# Substitutions in a minibinder against ribosomal protein bS20

The target is small ribosomal subunit protein bS20 from Alphaproteobacteria.

Target sequence: MANHSATEKSIRKTATRTQHRRSLMSAVKTSVRQFQESLASGNKEKLEKTHKNMQSQLMKAAKKNLMHKNTVSRKIARLTKKLKSSV

Starting binder sequence: MSVREEILAELREYLGEAAAEEMLQIIIKLVETAENFDEALTQFKKMGGDSPEMRRLFDKYYDRLIDDKLDEDD

Computed backbone of the complex, before any changes:
């Protein structure tokens, strides 16, 4: 009975953490999508910008422990290879 | 074969069919909602995933589920 306030605080903290995770996930997804669209468009300036932003977002995901560092490194390498292959 | 199908096949070998499907949904929910991989594992252990075999399975598949989610179209 007396734990109602503590339970509400725990629920709000969990929702806030879930929202932060969703924002991080969305930012990574968007950055990868924008990079891949830039590959298709052929705009070199946009491609360089989107590639740099994608690397930054994936490194942030590793720093925030969304994914383990080695998994992030492999994902960056695969995506970067697409850049070298398409030029 | 999808990562989810791989997880389910392994869970079926360990838990049987009904329990395997239930455990798969728990794992997916934790991957979607936990703040990070340490929090996800902590919650998994509380929900009945505290055997060494279940923890190894979780560690094996966590990153693959996240990577798969990043490739999904919203």
């Amino acid at each position: 009975m007396a734990n109602h306030s503590a339970t509400e605080k725990s629920i709000r903290k969990t929702a806030t953490r879930t929202q932060h995770r969703r924002s991080l996930m969305s930012a990574v997804k968007t950055s990868v999508r924008q990079f891949q669209e830039s590959l298709a468009s052929g705009n070199k300036e946009k491609l360089e910008k989107t590639h740099k932003n994608m690397q930054s977002q994936l490194m942030k995901a590793a720093k925030k422990n969304l994914m383990h560092k080695n998994t992030v490194s492999r994902k960056i390498a695969r995506l970067t290879k697409k850049l070298k292959s398409s030029v | 074969m999808s990562v989810r199908e791989e997880i389910l096949a392994e869970l079926r070998e360990y838990l049987g069919e009904a329990a395997a499907e239930e455990m798969l949904q728990i794992i997916i929910k934790l991957v979607e909602t936990a703040e990070n991989f340490d929090e996800a594992l902590t919650q998994f252990k509380k929900m009945g995933g505290d055997s060494p075999e279940m923890r190894r399975l979780f560690d094996k598949y966590y990153d693959r589920l996240i990577d798969d989610k990043l490739d999904e179209d919203d």

Every structure and binding outcome here is a computed prediction, with nothing measured experimentally.

## 1. L70A

Replacing L70 in the binder's fourth helix with alanine sharply reduces predicted binding. The leucine lies against target M25, V28, M67 and K75, a largely hydrophobic patch, whereas the alanine variant cannot be placed reliably on the target. A methyl group is probably too small to cover that surface. The starting sequence remains the working design.

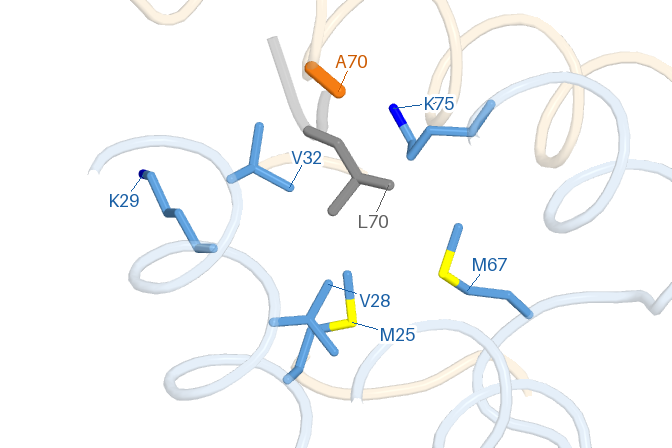
L70A, with the old side chain in gray, the new one in orange, and target residues including M25, V28, M67 and K75 in blue. In every panel, a dashed line is a polar contact in that particular model; the text goes by what most predictions agree on, which may be fewer bonds.

## 2. Y62L and L70I

With Y62L and L70I together in helix 4, the binder is predicted to bind far more weakly. Binder Y62 originally hydrogen-bonds to the backbone of target L66, and binder L70 covers the hydrophobic patch. No convincing complex emerges for the variant. A leucine side chain cannot make the tyrosine's hydrogen bond, and isoleucine branches differently from leucine, but this variant alone cannot apportion the damage. The pair is dropped.

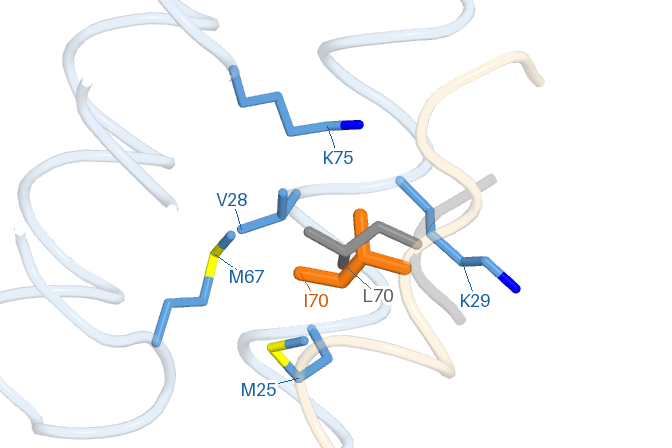
L70I beside target M25, V28, K29, M67 and K75.

## 3. N36D

The loop substitution N36D leaves predicted binding essentially unchanged. Both asparagine and aspartate rest against target N65. They are nearly the same shape, which suggests that this contact depends more on fit than on charge. The working design keeps N36.

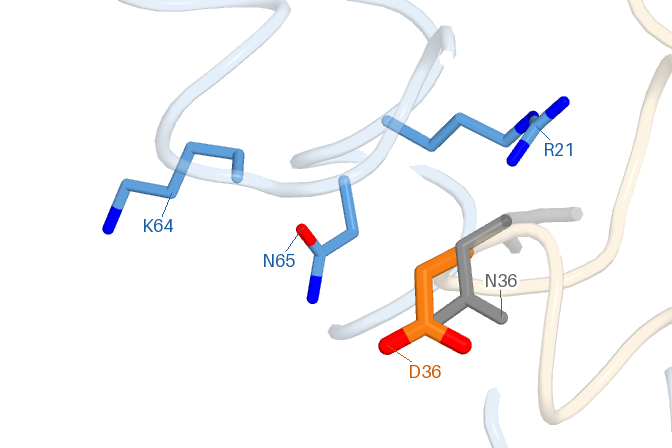
N36D with target R21, K64 and N65.

## 4. A34Y

Predicted binding is about the same with A34Y, in the same binder loop. Either residue hydrogen-bonds to target R21 through its own backbone, which may explain why the side chain matters little. A new contact between binder D59 and target H68 brings no evident benefit, and A34 stays.

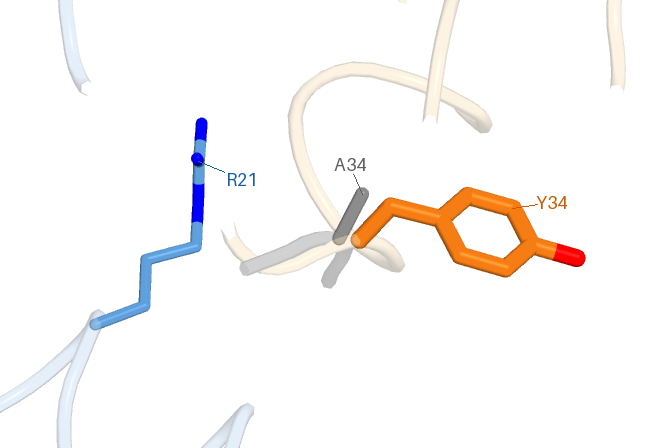
A34Y next to target R21.

## 5. Y62W and L70I

Combining Y62W with L70I greatly improves predicted binding. Binder W62 preserves the hydrogen bond to the backbone of target L66, as an indole NH can donate much like a tyrosine hydroxyl. Binder I70 still meets target V28, M67 and K75, but trades M25 for V32.

The neighbours adjust too. Binder I66 picks up target M25, and binder D38 gains a hydrogen bond to target N65. Binder F37 loses its packing against target N65 and M67, and binder D67 loses contact with M67.

This sequence differs from variant 2 only at position 62, so alongside I70, tryptophan is strongly favored over leucine, plausibly for its large ring and hydrogen-bond donor. The gain over the start cannot be assigned to either substitution alone. Both enter the working design.

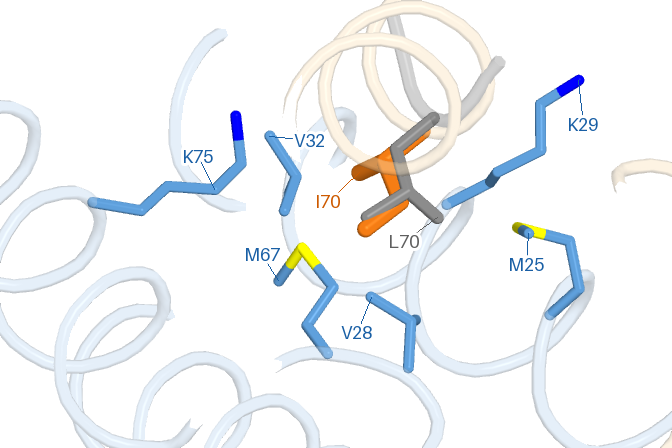
L70I among target M25, V28, V32, M67 and K75.

## 6. F37D

The F37D variant, altered in binder helix 3, is predicted to bind much more weakly. Binder F37 shares a main-chain hydrogen bond with target N65, and with aspartate no dependable binding mode is found. Aspartate has the same backbone groups, so the likely trouble is putting a small, charged side chain in place of a ring beside the target's N65–H68 loop. F37 is retained.

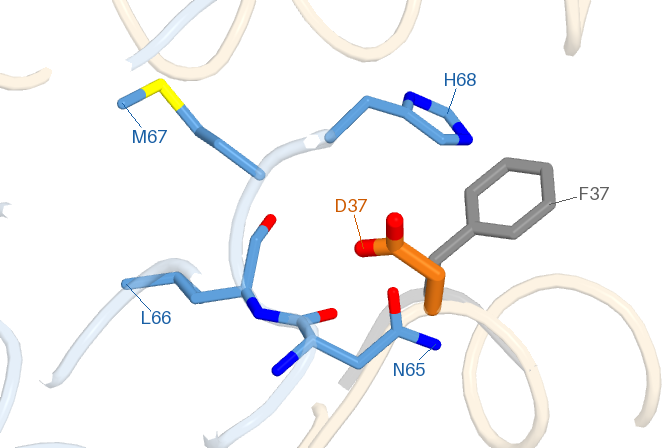
F37D, overlaid on the earlier design's pose, with target N65, L66, M67 and H68.

## 7. K69E and I70E

Predicted binding falls steeply when helix 4 carries both K69E and I70E. In the working design, K69 leans on target M25 and I70 contacts target V28, V32, M67 and K75. The variant's position on the target is uncertain. Burying a carboxylate in the hydrophobic patch is a likely cost, although K69E may also contribute. Neither substitution is kept.

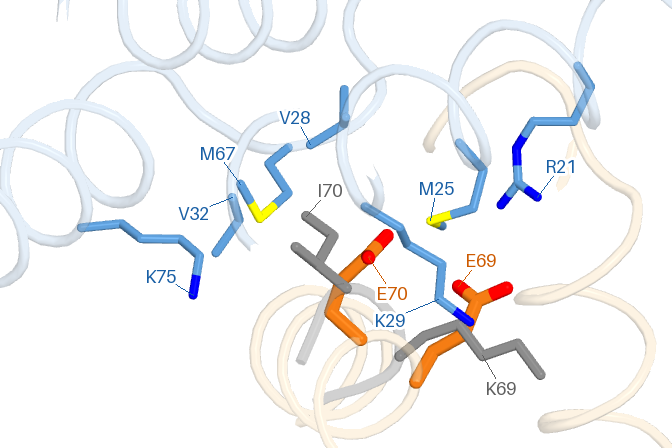
K69E and I70E, superimposed on the earlier design's pose, with target residues including M25, V28, V32, M67 and K75.

## 8. D63H

D63H, also in helix 4, greatly reduces predicted binding. The aspartate fits against target M67, H68 and T71, hydrogen-bonding to T71 and to both the backbone and side chain of H68. Histidine yields no trustworthy model of the complex. Its bulkier ring probably cannot reproduce the bonds that a compact carboxylate accepts, and D63 stays.

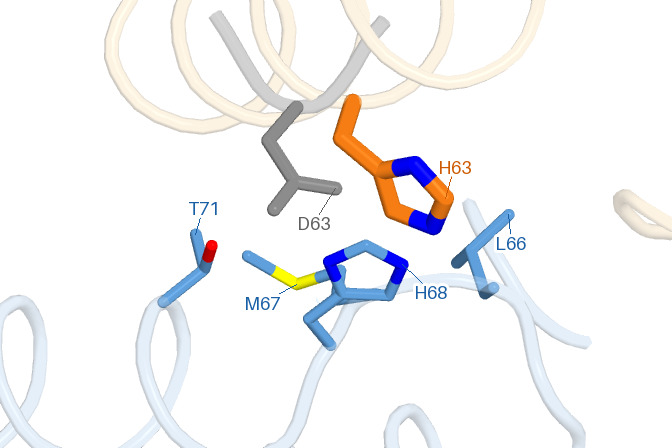
D63H with target L66, M67, H68 and T71.

## 9. E72G

With E72G in its C-terminal loop, the binder is predicted to bind more weakly. The glutamate only grazes target K29 and R33, and glycine only grazes K29, so direct contacts explain little. Binder I70 does lose its contact with target M67, perhaps because a flexible glycine loosens the end of helix 4. The working design keeps E72.

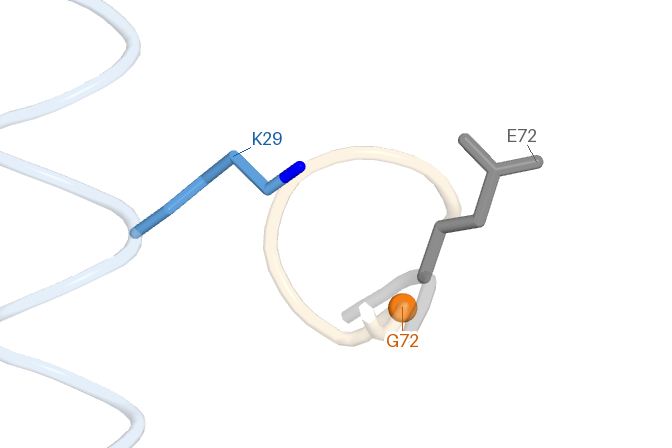
E72G near target K29.

## 10. N36Q and F37Y

Pairing N36Q with F37Y, where the binder's loop enters helix 3, reduces predicted binding by a large margin. Binder N36 sits against target N65, while the longer Q36 merely brushes target K64 and N65. Binder Y37 keeps the main-chain hydrogen bond to N65, and binder I70 gains contact with target M25. The looser fit at 36 or the added hydroxyl at 37 could be responsible, and both substitutions are discarded.

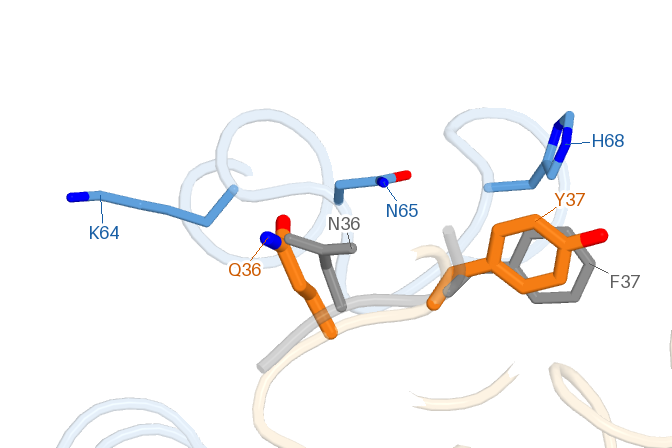
N36Q and F37Y alongside target K64, N65 and H68.

## 11. D67Q

Predicted binding is reduced by D67Q in helix 4. Binder D67 forms salt bridges with target K75 and R78. The neutral glutamine instead touches target M67, and the binder adopts a different pose. Negative charge here appears to help position the helix against the target's basic residues, and D67 is retained.

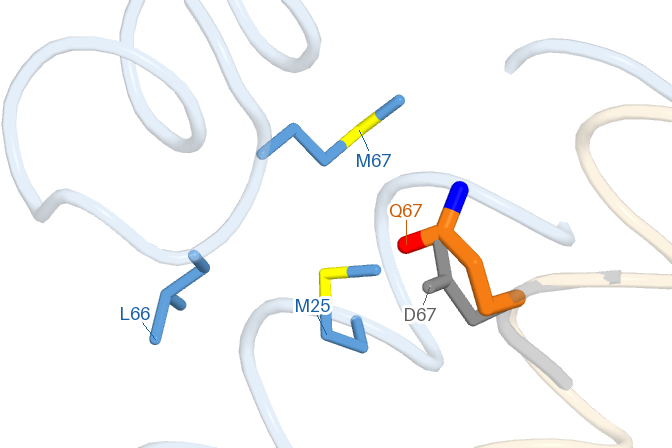
D67Q, with the old binder overlaid on the new pose, near target M25, L66 and M67.

## 12. D71Y

D71Y, at the end of helix 4, gives a variant predicted to bind far more weakly. The aspartate's salt bridge to target K75 gives way to tyrosine packing against target V32 and K75. Binder D67 also loses its salt bridge to target R78, and neither D67 nor I70 of the binder still packs against K75. The ring's new contacts seem a poor exchange for this disrupted network, so D71 stays.

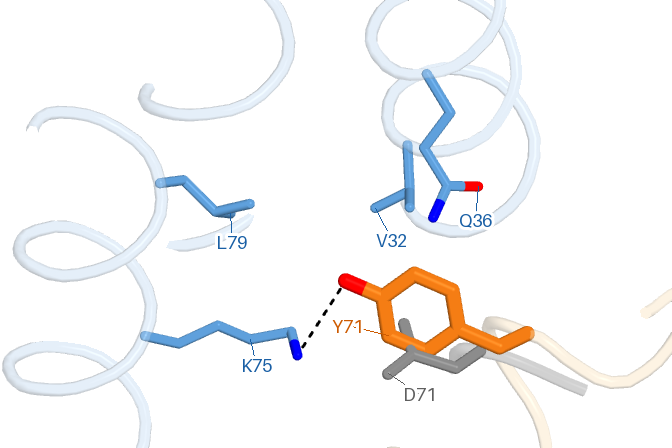
D71Y with target V32, Q36, K75 and L79.

## 13. D63E

Substituting glutamate for binder D63 reduces predicted binding. E63 keeps the hydrogen bonds to target T71 and the H68 backbone, but loses the bond to the H68 side chain and the packing against T71. Binder I70 gains contact with target M25. The penalty is milder than with histidine, suggesting that a carboxylate suits this site but fits best at aspartate's length. D63 remains.

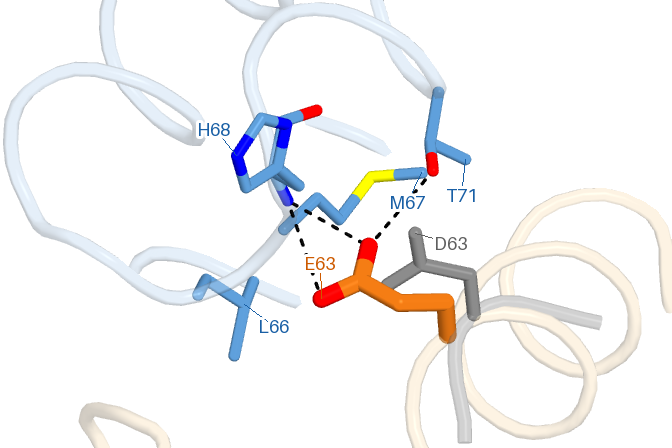
D63E beside target L66, M67, H68 and T71.

## 14. D38S

D38S in helix 3 makes no appreciable difference to predicted binding. Serine hydrogen-bonds to target N65 just as aspartate does, so the negative charge seems dispensable here. The working design keeps D38.

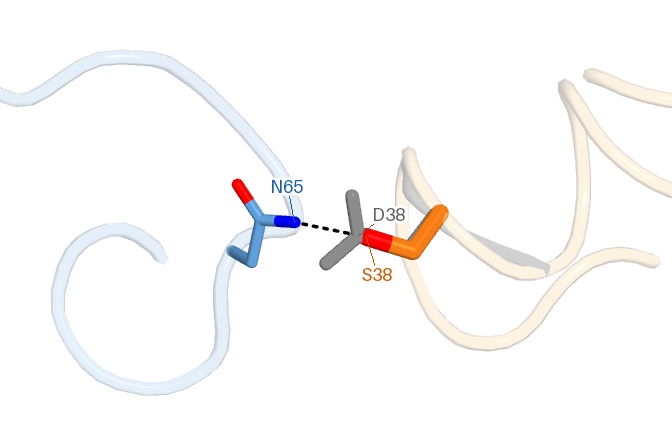
D38S and target N65, with the old binder superimposed on the new pose.

## 15. E39Q

The binder is predicted to bind more tightly with E39Q in helix 3. Neither glutamate nor glutamine makes a consistent contact with the target, so the contacts do not explain the gain. Q39 joins the working design.

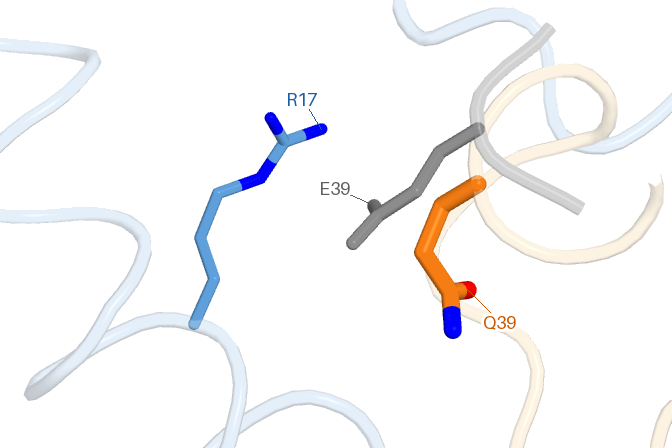
E39Q shown with target R17.

## 16. F37W

Predicted binding is improved by F37W in helix 3. Tryptophan keeps phenylalanine's main-chain hydrogen bond to target N65 and adds packing against target N65, L66, M67 and H68. The broader ring presumably covers this loop well enough to outweigh the loss of binder D38's hydrogen bond to N65. W37 is carried forward.

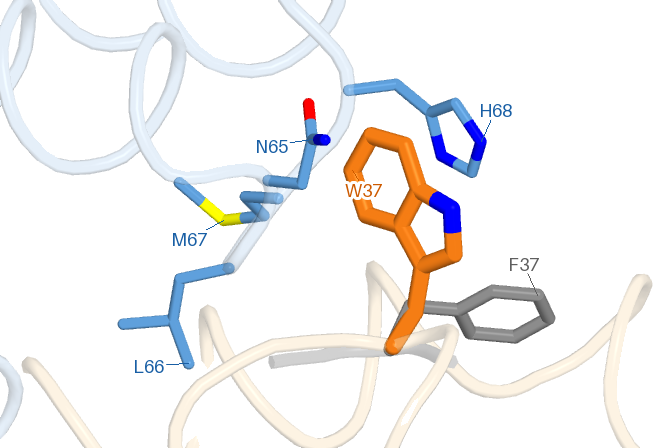
F37W with target N65, L66, M67 and H68.

## The final design

The best design carries F37W, E39Q, Y62W and L70I. It is predicted to bind far more tightly than the start, and its interface is modelled with confidence.

Final binder sequence: MSVREEILAELREYLGEAAAEEMLQIIIKLVETAENWDQALTQFKKMGGDSPEMRRLFDKYWDRLIDDKIDEDD

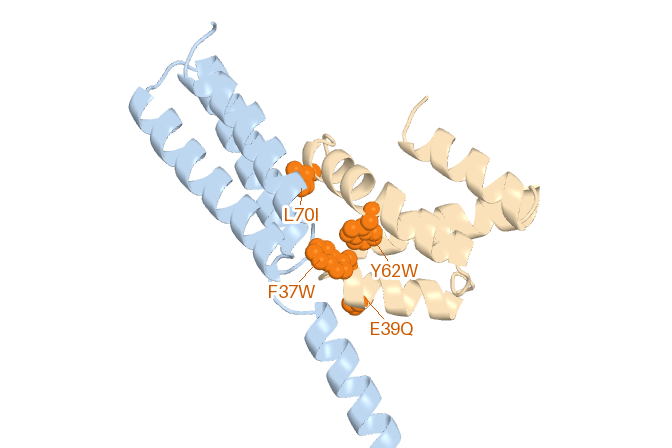
The whole final complex, with the target in pale blue, the binder in pale orange, and side chains that differ from the start as orange spheres.

## What this target wants from a binder

At the target's N65–H68 loop, the predictions favor large aromatic residues and well-placed hydrogen bonds. Binder W37 spreads across the loop, W62 bonds to its backbone, and a short carboxylate at binder position 63 engages target H68 and T71.

Over target M25, V28, V32 and M67, they favor substantial nonpolar side chains, supplied by binder I66 and I70, with K69 alongside. Acidic residues complete the interface: binder D67 and D71 pair with target K75, D67 also reaches target R78, and binder D74, which is never varied, pairs with target K29.

Binder positions 34, 36 and 38 tolerate the single substitutions tried, and glutamine is preferred to glutamate at 39 for no clear structural reason. The predictions argue against aspartate at 37, histidine or glutamate at 63, alanine at 70, glycine at 72, and giving up the salt bridges at 67 or 71. They also disfavor Y62L alongside I70, and the pairs K69E/I70E and N36Q/F37Y, whose individual effects remain unresolved.